Single swaps in a nanobody designed against an SLH domain-containing protein

Target, an SLH domain-containing protein from Gammaproteobacteria (possibly one domain of it): MKNKYAKAAVNAVLHFQNNSVNIVQSWQYAVREQFPNQIESQKKGCPKSAFLGLCEDGFVKGVPVGNYTRGTLNKSYAVKAVSILKANRNSSINSKQLWELVMDGESKTPNLQMDVVLALAESDLLNI

Starting binder, a 112-residue nanobody: EVQLVESGGGLVQAGGSLRLSCVASGITISGNAMAWYRQPPGNERDWVATINDFGTNYADSVKGRFTVSRDNAKNTLYLQMNSLEPEDTATYYCWDNNNKIWGQGTLVTVSS

Structure prediction before any mutation:
């Protein structure tokens, strides 16, 4: 797990499981740990919305359903990524390959959404 | 009118089992993220379990004892509760996360 948003996603779930807070607060805690005094990095929307979007529909183990993000597009990317991972359990898929499959011919620059999804999958934190 | 109606609650001794049902009318639950919550007397509603098209997800306090399932043909959500403990005493609610609709609840009382 290489990047700080991937670490933040895993740590947010663990923080949530061990504390009486909501998952949005756990995400904020986790990014603050990864980016001390780097407020703009803490606010980065794409990985946040991907993570919270998965949480909304029950894809993250131990996290209740809810309404955690307004980022519906990044949520849709993350949910589609989970479907692809479930369908391709025999394959090792990196973040670039996963993004290409999610885009399905569209041209758009990723912004760490797949790193979040893959980190959760690799840590056995996704319901798939 | 749109409704979720829970049933199957009642009085049961510790160690016993109950199966709750949640029948939906006016909406279709297939494809939705559906959940069970419970509200112990005098307390907040607590999340219990979720089911979506990909799998199930449980609160730690009920793992291994409770099983959520659904029958899309009957538009019904189920909660199988085994090895019940007095701490499971609560009003149990069905929740459709996609339509943002609660059921009216069904009371489960677990006696020691």

The site centers on the target loop from Gly58 to Gly66. It also takes in helical Glu56, Asp57, Val82, Ser83 and Lys86, and Asn127 and Ile128 at the chain's end. Numbering runs sequentially along each chain and follows no antibody scheme. All structures and binding outcomes here are computed, and none comes from an experiment.

In the starting design, which is the first lead, the binder's CDR2 supplies Thr50, Asn52, Phe54 and Asn57 to the interface. CDR1 adds Ala33, CDR3 adds Asn97, and the framework adds Trp47. Each variant is one swap in the binder, made on the current lead and compared with it.

N57W is predicted to be strongly deleterious. The binder's Asn57 hydrogen-bonds to the backbone of target Val60, Gly62 and Val63 and lies against Lys61 and Asn127. With tryptophan, the binder has no reliable placement. A bulky indole probably cannot reproduce the bonds of a small amide, which both donates and accepts.

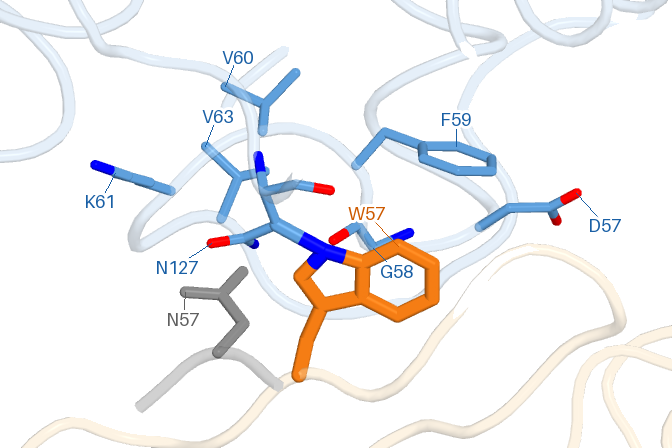
N57W near target Val60, Lys61, Val63 and Asn127, with the old side chain gray, the new one orange and target residues blue. Here and below, any dashes link polar atoms that lie close in one sampled model; a bond that most other predictions lack is treated as absent in the text.

A33V is predicted to stabilize the complex, and it becomes the current lead. Alanine and valine both rest against target Asp57, so no new partner explains the gain. The two extra methyl groups may fill the space there more completely.

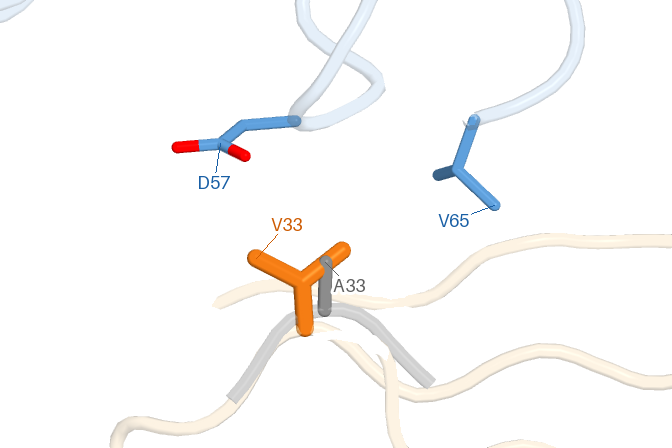
A33V with target Asp57 and Val65.

With D53L, the binder is predicted to bind much more weakly. Its Asp53 in CDR2 only grazes target Lys86, and leucine makes no lasting contact. So small a change in contacts does not account for the loss, though the aspartate may attract the lysine or help shape CDR2.

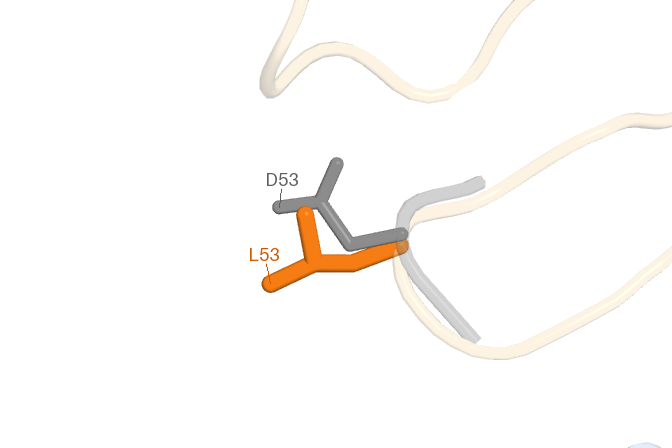
D53L, with no target residue near enough to draw.

G31T is predicted to be neutral and is not kept. Neither glycine nor threonine at this CDR1 position stays in touch with the target, which may be why the added side chain matters little.

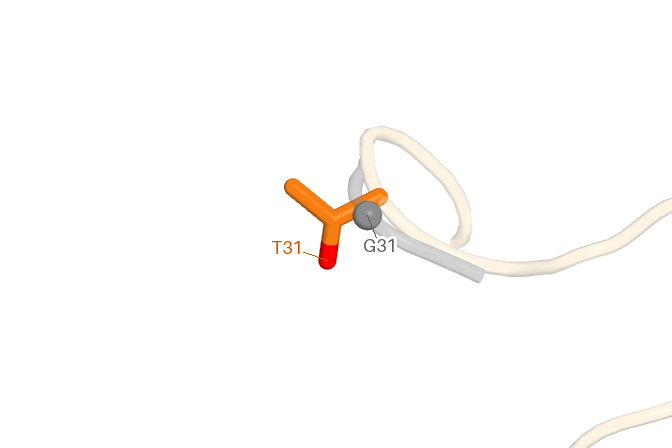
G31T, with no target residue within drawing range.

F54L is predicted to be strongly beneficial and joins A33V in the current lead. In the A33V design, the binder's Phe54 lies against target Phe59, Ser83 and Lys86. Leucine keeps these partners, adds Ile128, and restores the Val82 contact and the backbone hydrogen bond to Lys86 seen in the starting design. Elsewhere, binder Asn52 now touches target Phe59, and binder Asn57 gains a hydrogen bond to target Asn127. A compact, branched side chain seems to fit this largely nonpolar patch better than a flat ring, letting CDR2 settle closer.

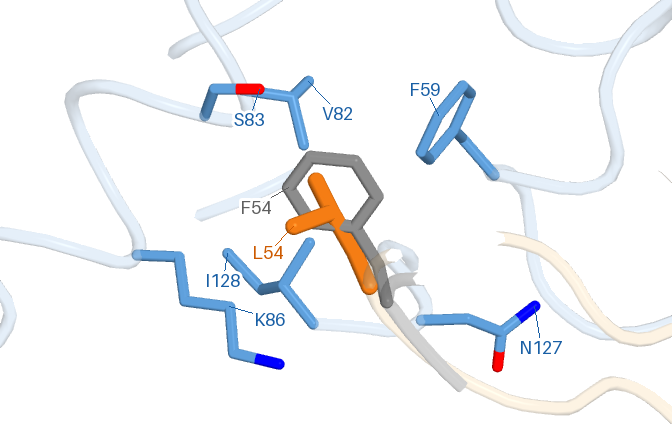
F54L among target Phe59, Val82, Ser83, Lys86 and Ile128.

G55Y is predicted to destabilize the complex severely. The binder's Gly55 in CDR2 just brushes target Asn127, and the tyrosine variant finds no dependable binding position. There may be no room for a ring, or the loop may need a backbone shape that glycine adopts most easily.

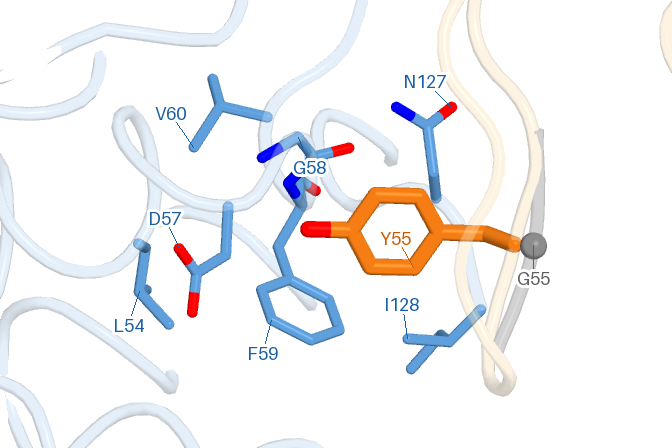
G55Y overlaid on the lead's pose, near target Asp57, Gly58, Phe59 and Asn127.

For N52D, the prediction is much weaker binding, with no clear docking arrangement. The binder's Asn52 hydrogen-bonds to the backbone of target Asp57 and touches Phe59. Aspartate is nearly the same shape, but it lacks the amide's hydrogen-bond donor and brings negative charge toward an acidic residue. Either difference could be responsible.

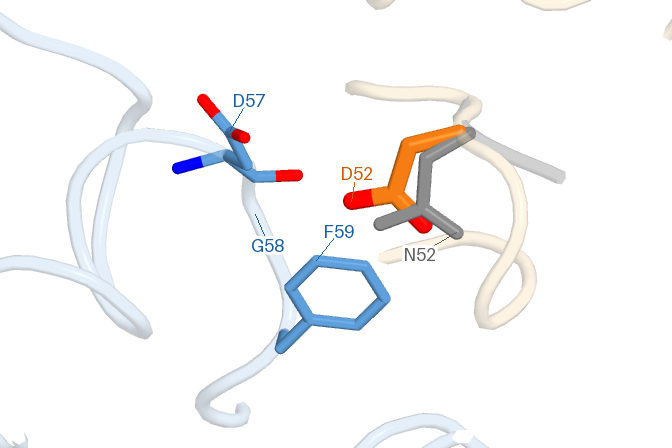
N52D on the lead's pose, beside target Asp57, Gly58 and Phe59.

L54G is predicted to be highly deleterious, leaving the binder's position uncertain. Glycine has no side chain to take over the packing of binder Leu54 against target Phe59, Val82, Ser83, Lys86 and Ile128. It could in principle keep the backbone bond to Lys86, which suggests that this bond alone is not enough.

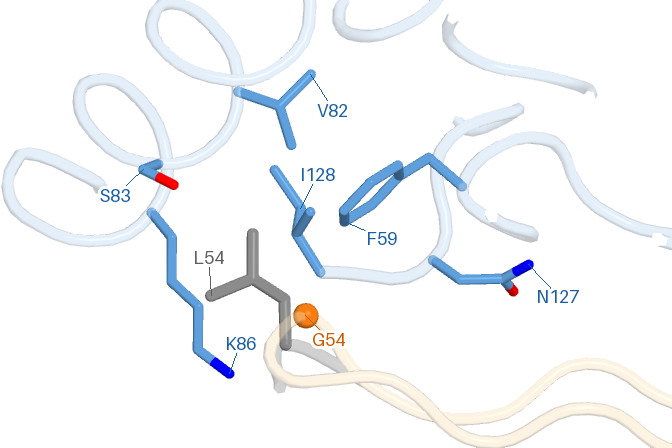
L54G on the lead's pose, facing target Phe59, Val82, Lys86 and Ile128.

The N57L variant is predicted to bind far more weakly and has no well-defined pose. In the current lead, binder Asn57 bonds to the backbone of target Gly58, Val60, Gly62 and Val63, and also to Asn127. Leucine is similar in size but has no polar side-chain atoms, so the loss points to hydrogen bonding more than to bulk.

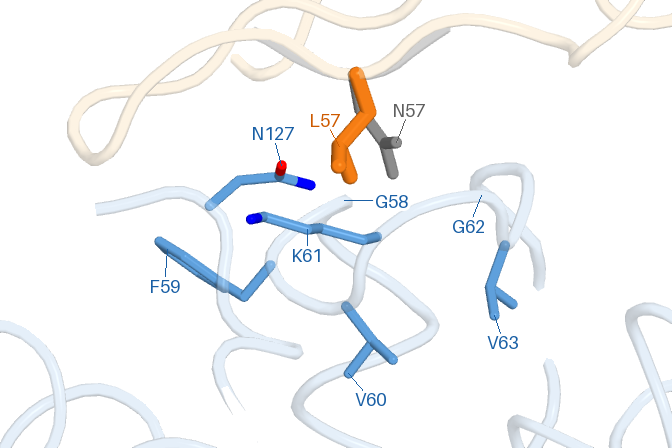
N57L on the lead's pose, along target Gly58 to Val63 and Asn127.

A large destabilization is predicted for N97A. The binder's Asn97 hydrogen-bonds to the backbone of target Glu56 and rests on Val65, while the alanine variant cannot be placed with confidence. A methyl group offers no hydrogen bond and less reach, so CDR3 probably loses its hold on this edge of the site.

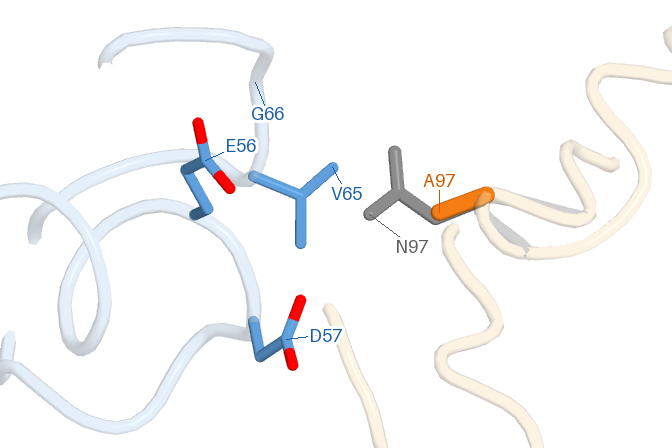
N97A on the lead's pose, with target Glu56, Asp57, Val65 and Gly66.

N52E is predicted to weaken binding sharply, and no stable placement emerges. Like aspartate, glutamate cannot donate a hydrogen bond to the backbone of target Asp57. Its extra length may also disturb the fit beside target Phe59.

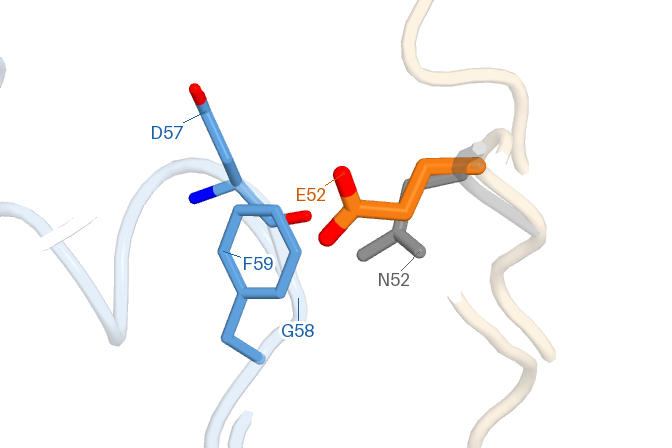
N52E on the lead's pose, near target Asp57, Gly58 and Phe59.

V33G is predicted to destabilize the complex greatly, leaving the pose unresolved. It removes the binder side chain that rests on target Asp57. The order of valine over alanine over glycine suggests that modest nonpolar bulk helps here, though glycine may also loosen CDR1.

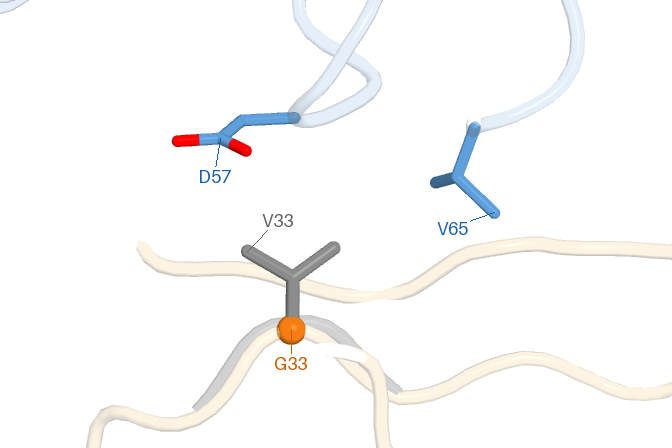
V33G on the lead's pose, opposite target Asp57 and Val65.

Much weaker binding is predicted for L54R, with no trustworthy pose. Arginine puts a long, charged side chain where leucine meets target Phe59, Val82 and Ile128. Burying that charge, with target Lys86 alongside, is likely to be costly.

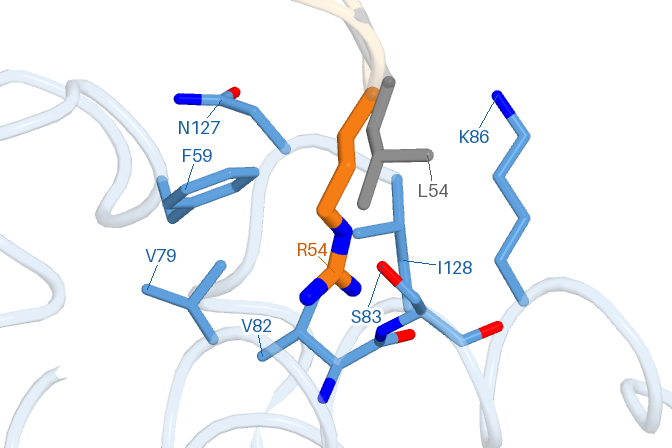
L54R on the lead's pose, among target Phe59, Val82, Ser83, Lys86 and Ile128.

N57M is predicted to be very deleterious, and the binder's placement is again unclear. Methionine is flexible enough to adapt to many surfaces, but it cannot supply the amide's bonds to the target backbone between Gly58 and Val63. Flexibility appears to be no substitute for them.

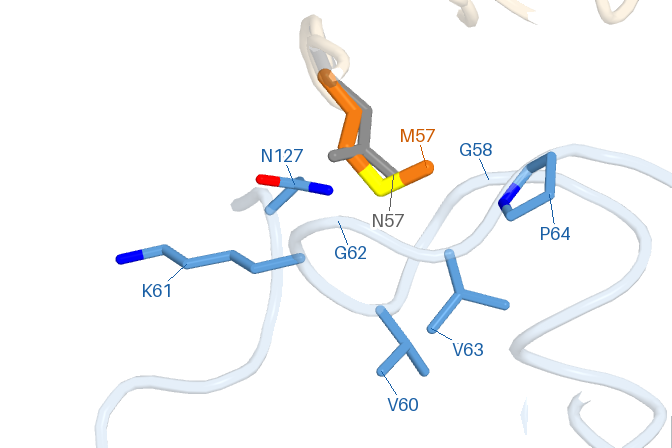
N57M on the lead's pose, with target Gly58, Val60 to Pro64 and Asn127.

With V33K, the complex is predicted to be far less stable and has no settled geometry. Lysine might seem a natural partner for target Asp57, which the valine touches, but no salt bridge can be established from this prediction. The space probably suits a short nonpolar group and cannot take a long, charged one.

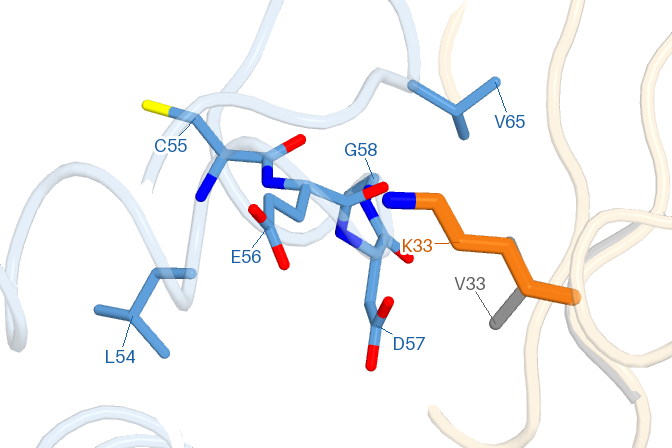
V33K on the lead's pose, near target Glu56, Asp57, Gly58 and Val65.

N52M is predicted to bind much more weakly, without a convincing pose. Methionine could in principle lie against target Phe59, but its side chain cannot replace the bond to the Asp57 backbone. Because it is uncharged, repulsion alone is unlikely to explain the losses at this binder position.

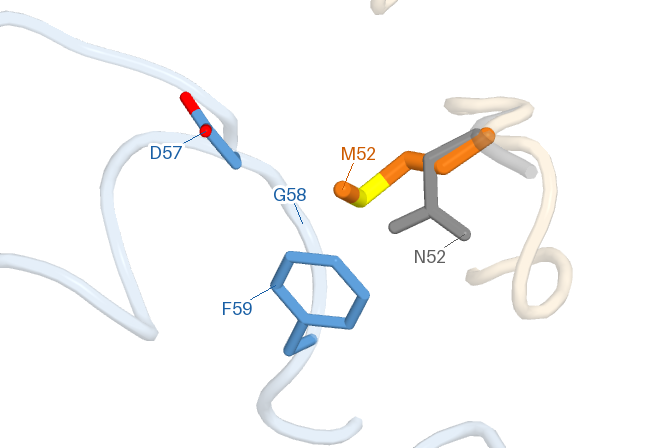
N52M on the lead's pose, next to target Asp57, Gly58 and Phe59.

The prediction for N57K is strongly deleterious, with the binding arrangement undetermined. Lysine can donate hydrogen bonds, but it cannot accept them, reaches farther than asparagine and carries positive charge toward target Lys61. The target loop seems to need the size and geometry of the amide as well as polarity.

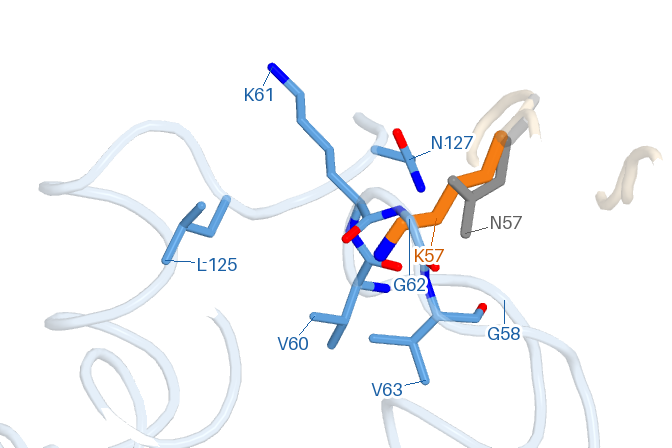
N57K on the lead's pose, by target Val60, Lys61, Gly62, Val63 and Asn127.

Y58F is predicted to leave binding essentially unchanged, and the current lead keeps its tyrosine. Either ring at this CDR2 position makes only glancing contact with target Gly62, so the hydroxyl appears to contribute little.

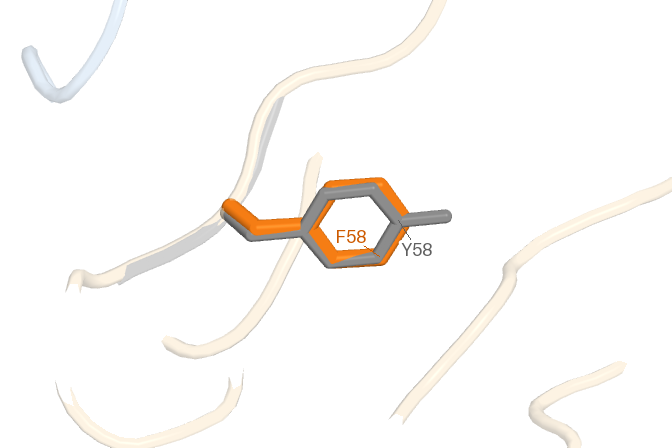
Y58F, with no target residue close enough to show.

N52G is predicted to be severely destabilizing and yields no credible pose. Glycine removes the side chain that bonds to the backbone of target Asp57 and touches Phe59. Since it adds neither charge nor bulk, the loss of the amide is the simplest explanation common to all the swaps at this position.

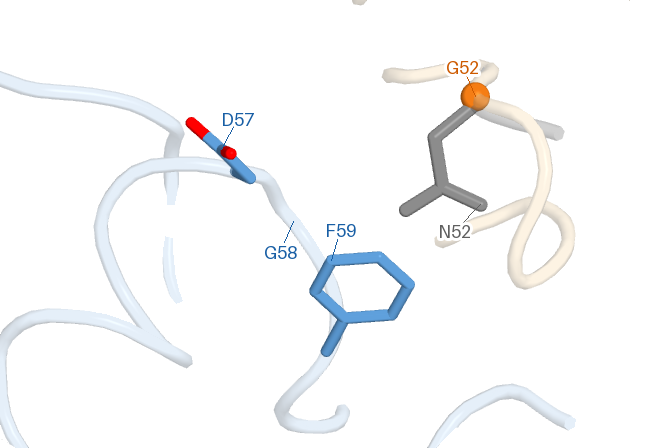
N52G on the lead's pose, with target Asp57, Gly58 and Phe59.

The best design overall is A33V+F54L. It is predicted to bind much more tightly than the starting nanobody, and its modelled interface is of moderate confidence.

Final binder: EVQLVESGGGLVQAGGSLRLSCVASGITISGNVMAWYRQPPGNERDWVATINDLGTNYADSVKGRFTVSRDNAKNTLYLQMNSLEPEDTATYYCWDNNNKIWGQGTLVTVSS

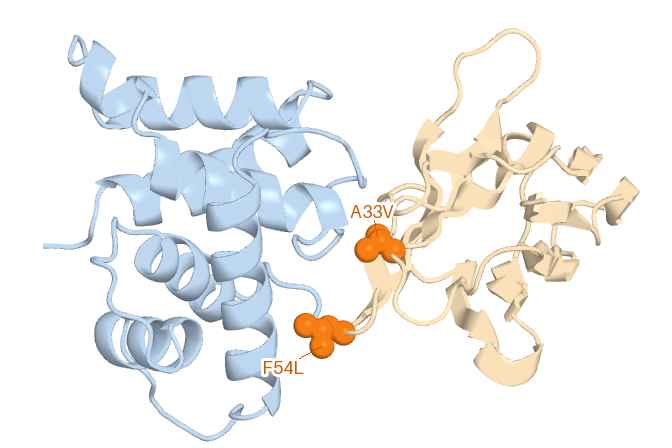
The final complex, with the target pale blue, the binder pale orange and the side chains changed by A33V+F54L as orange spheres.

Against this target, the predictions favor a binder that meets the exposed backbone with short amides. Binder Asn57 bonds along the target loop from Gly58 to Val63, Asn52 to the backbone of target Asp57, and Asn97 to that of target Glu56. No tested replacement for any of them is tolerated, although only alanine is tried at position 97.

The predictions also favor compact, branched, nonpolar side chains at two binder positions: leucine at 54, against target Phe59, Val82, Ser83, Lys86 and Ile128, and valine at 33, against target Asp57. Binder Trp47 covers target Gly62 to Pro64 and Thr50 touches Val65, but neither is varied, so their needs remain open.

The predicted liabilities are glycine or a long, positive side chain at binder positions 33 and 54, the loss of any of those amides, tyrosine in place of Gly55, and leucine in place of Asp53. The last two show that a residue with little direct contact can still matter, whereas the peripheral swaps G31T and Y58F are predicted to make little difference.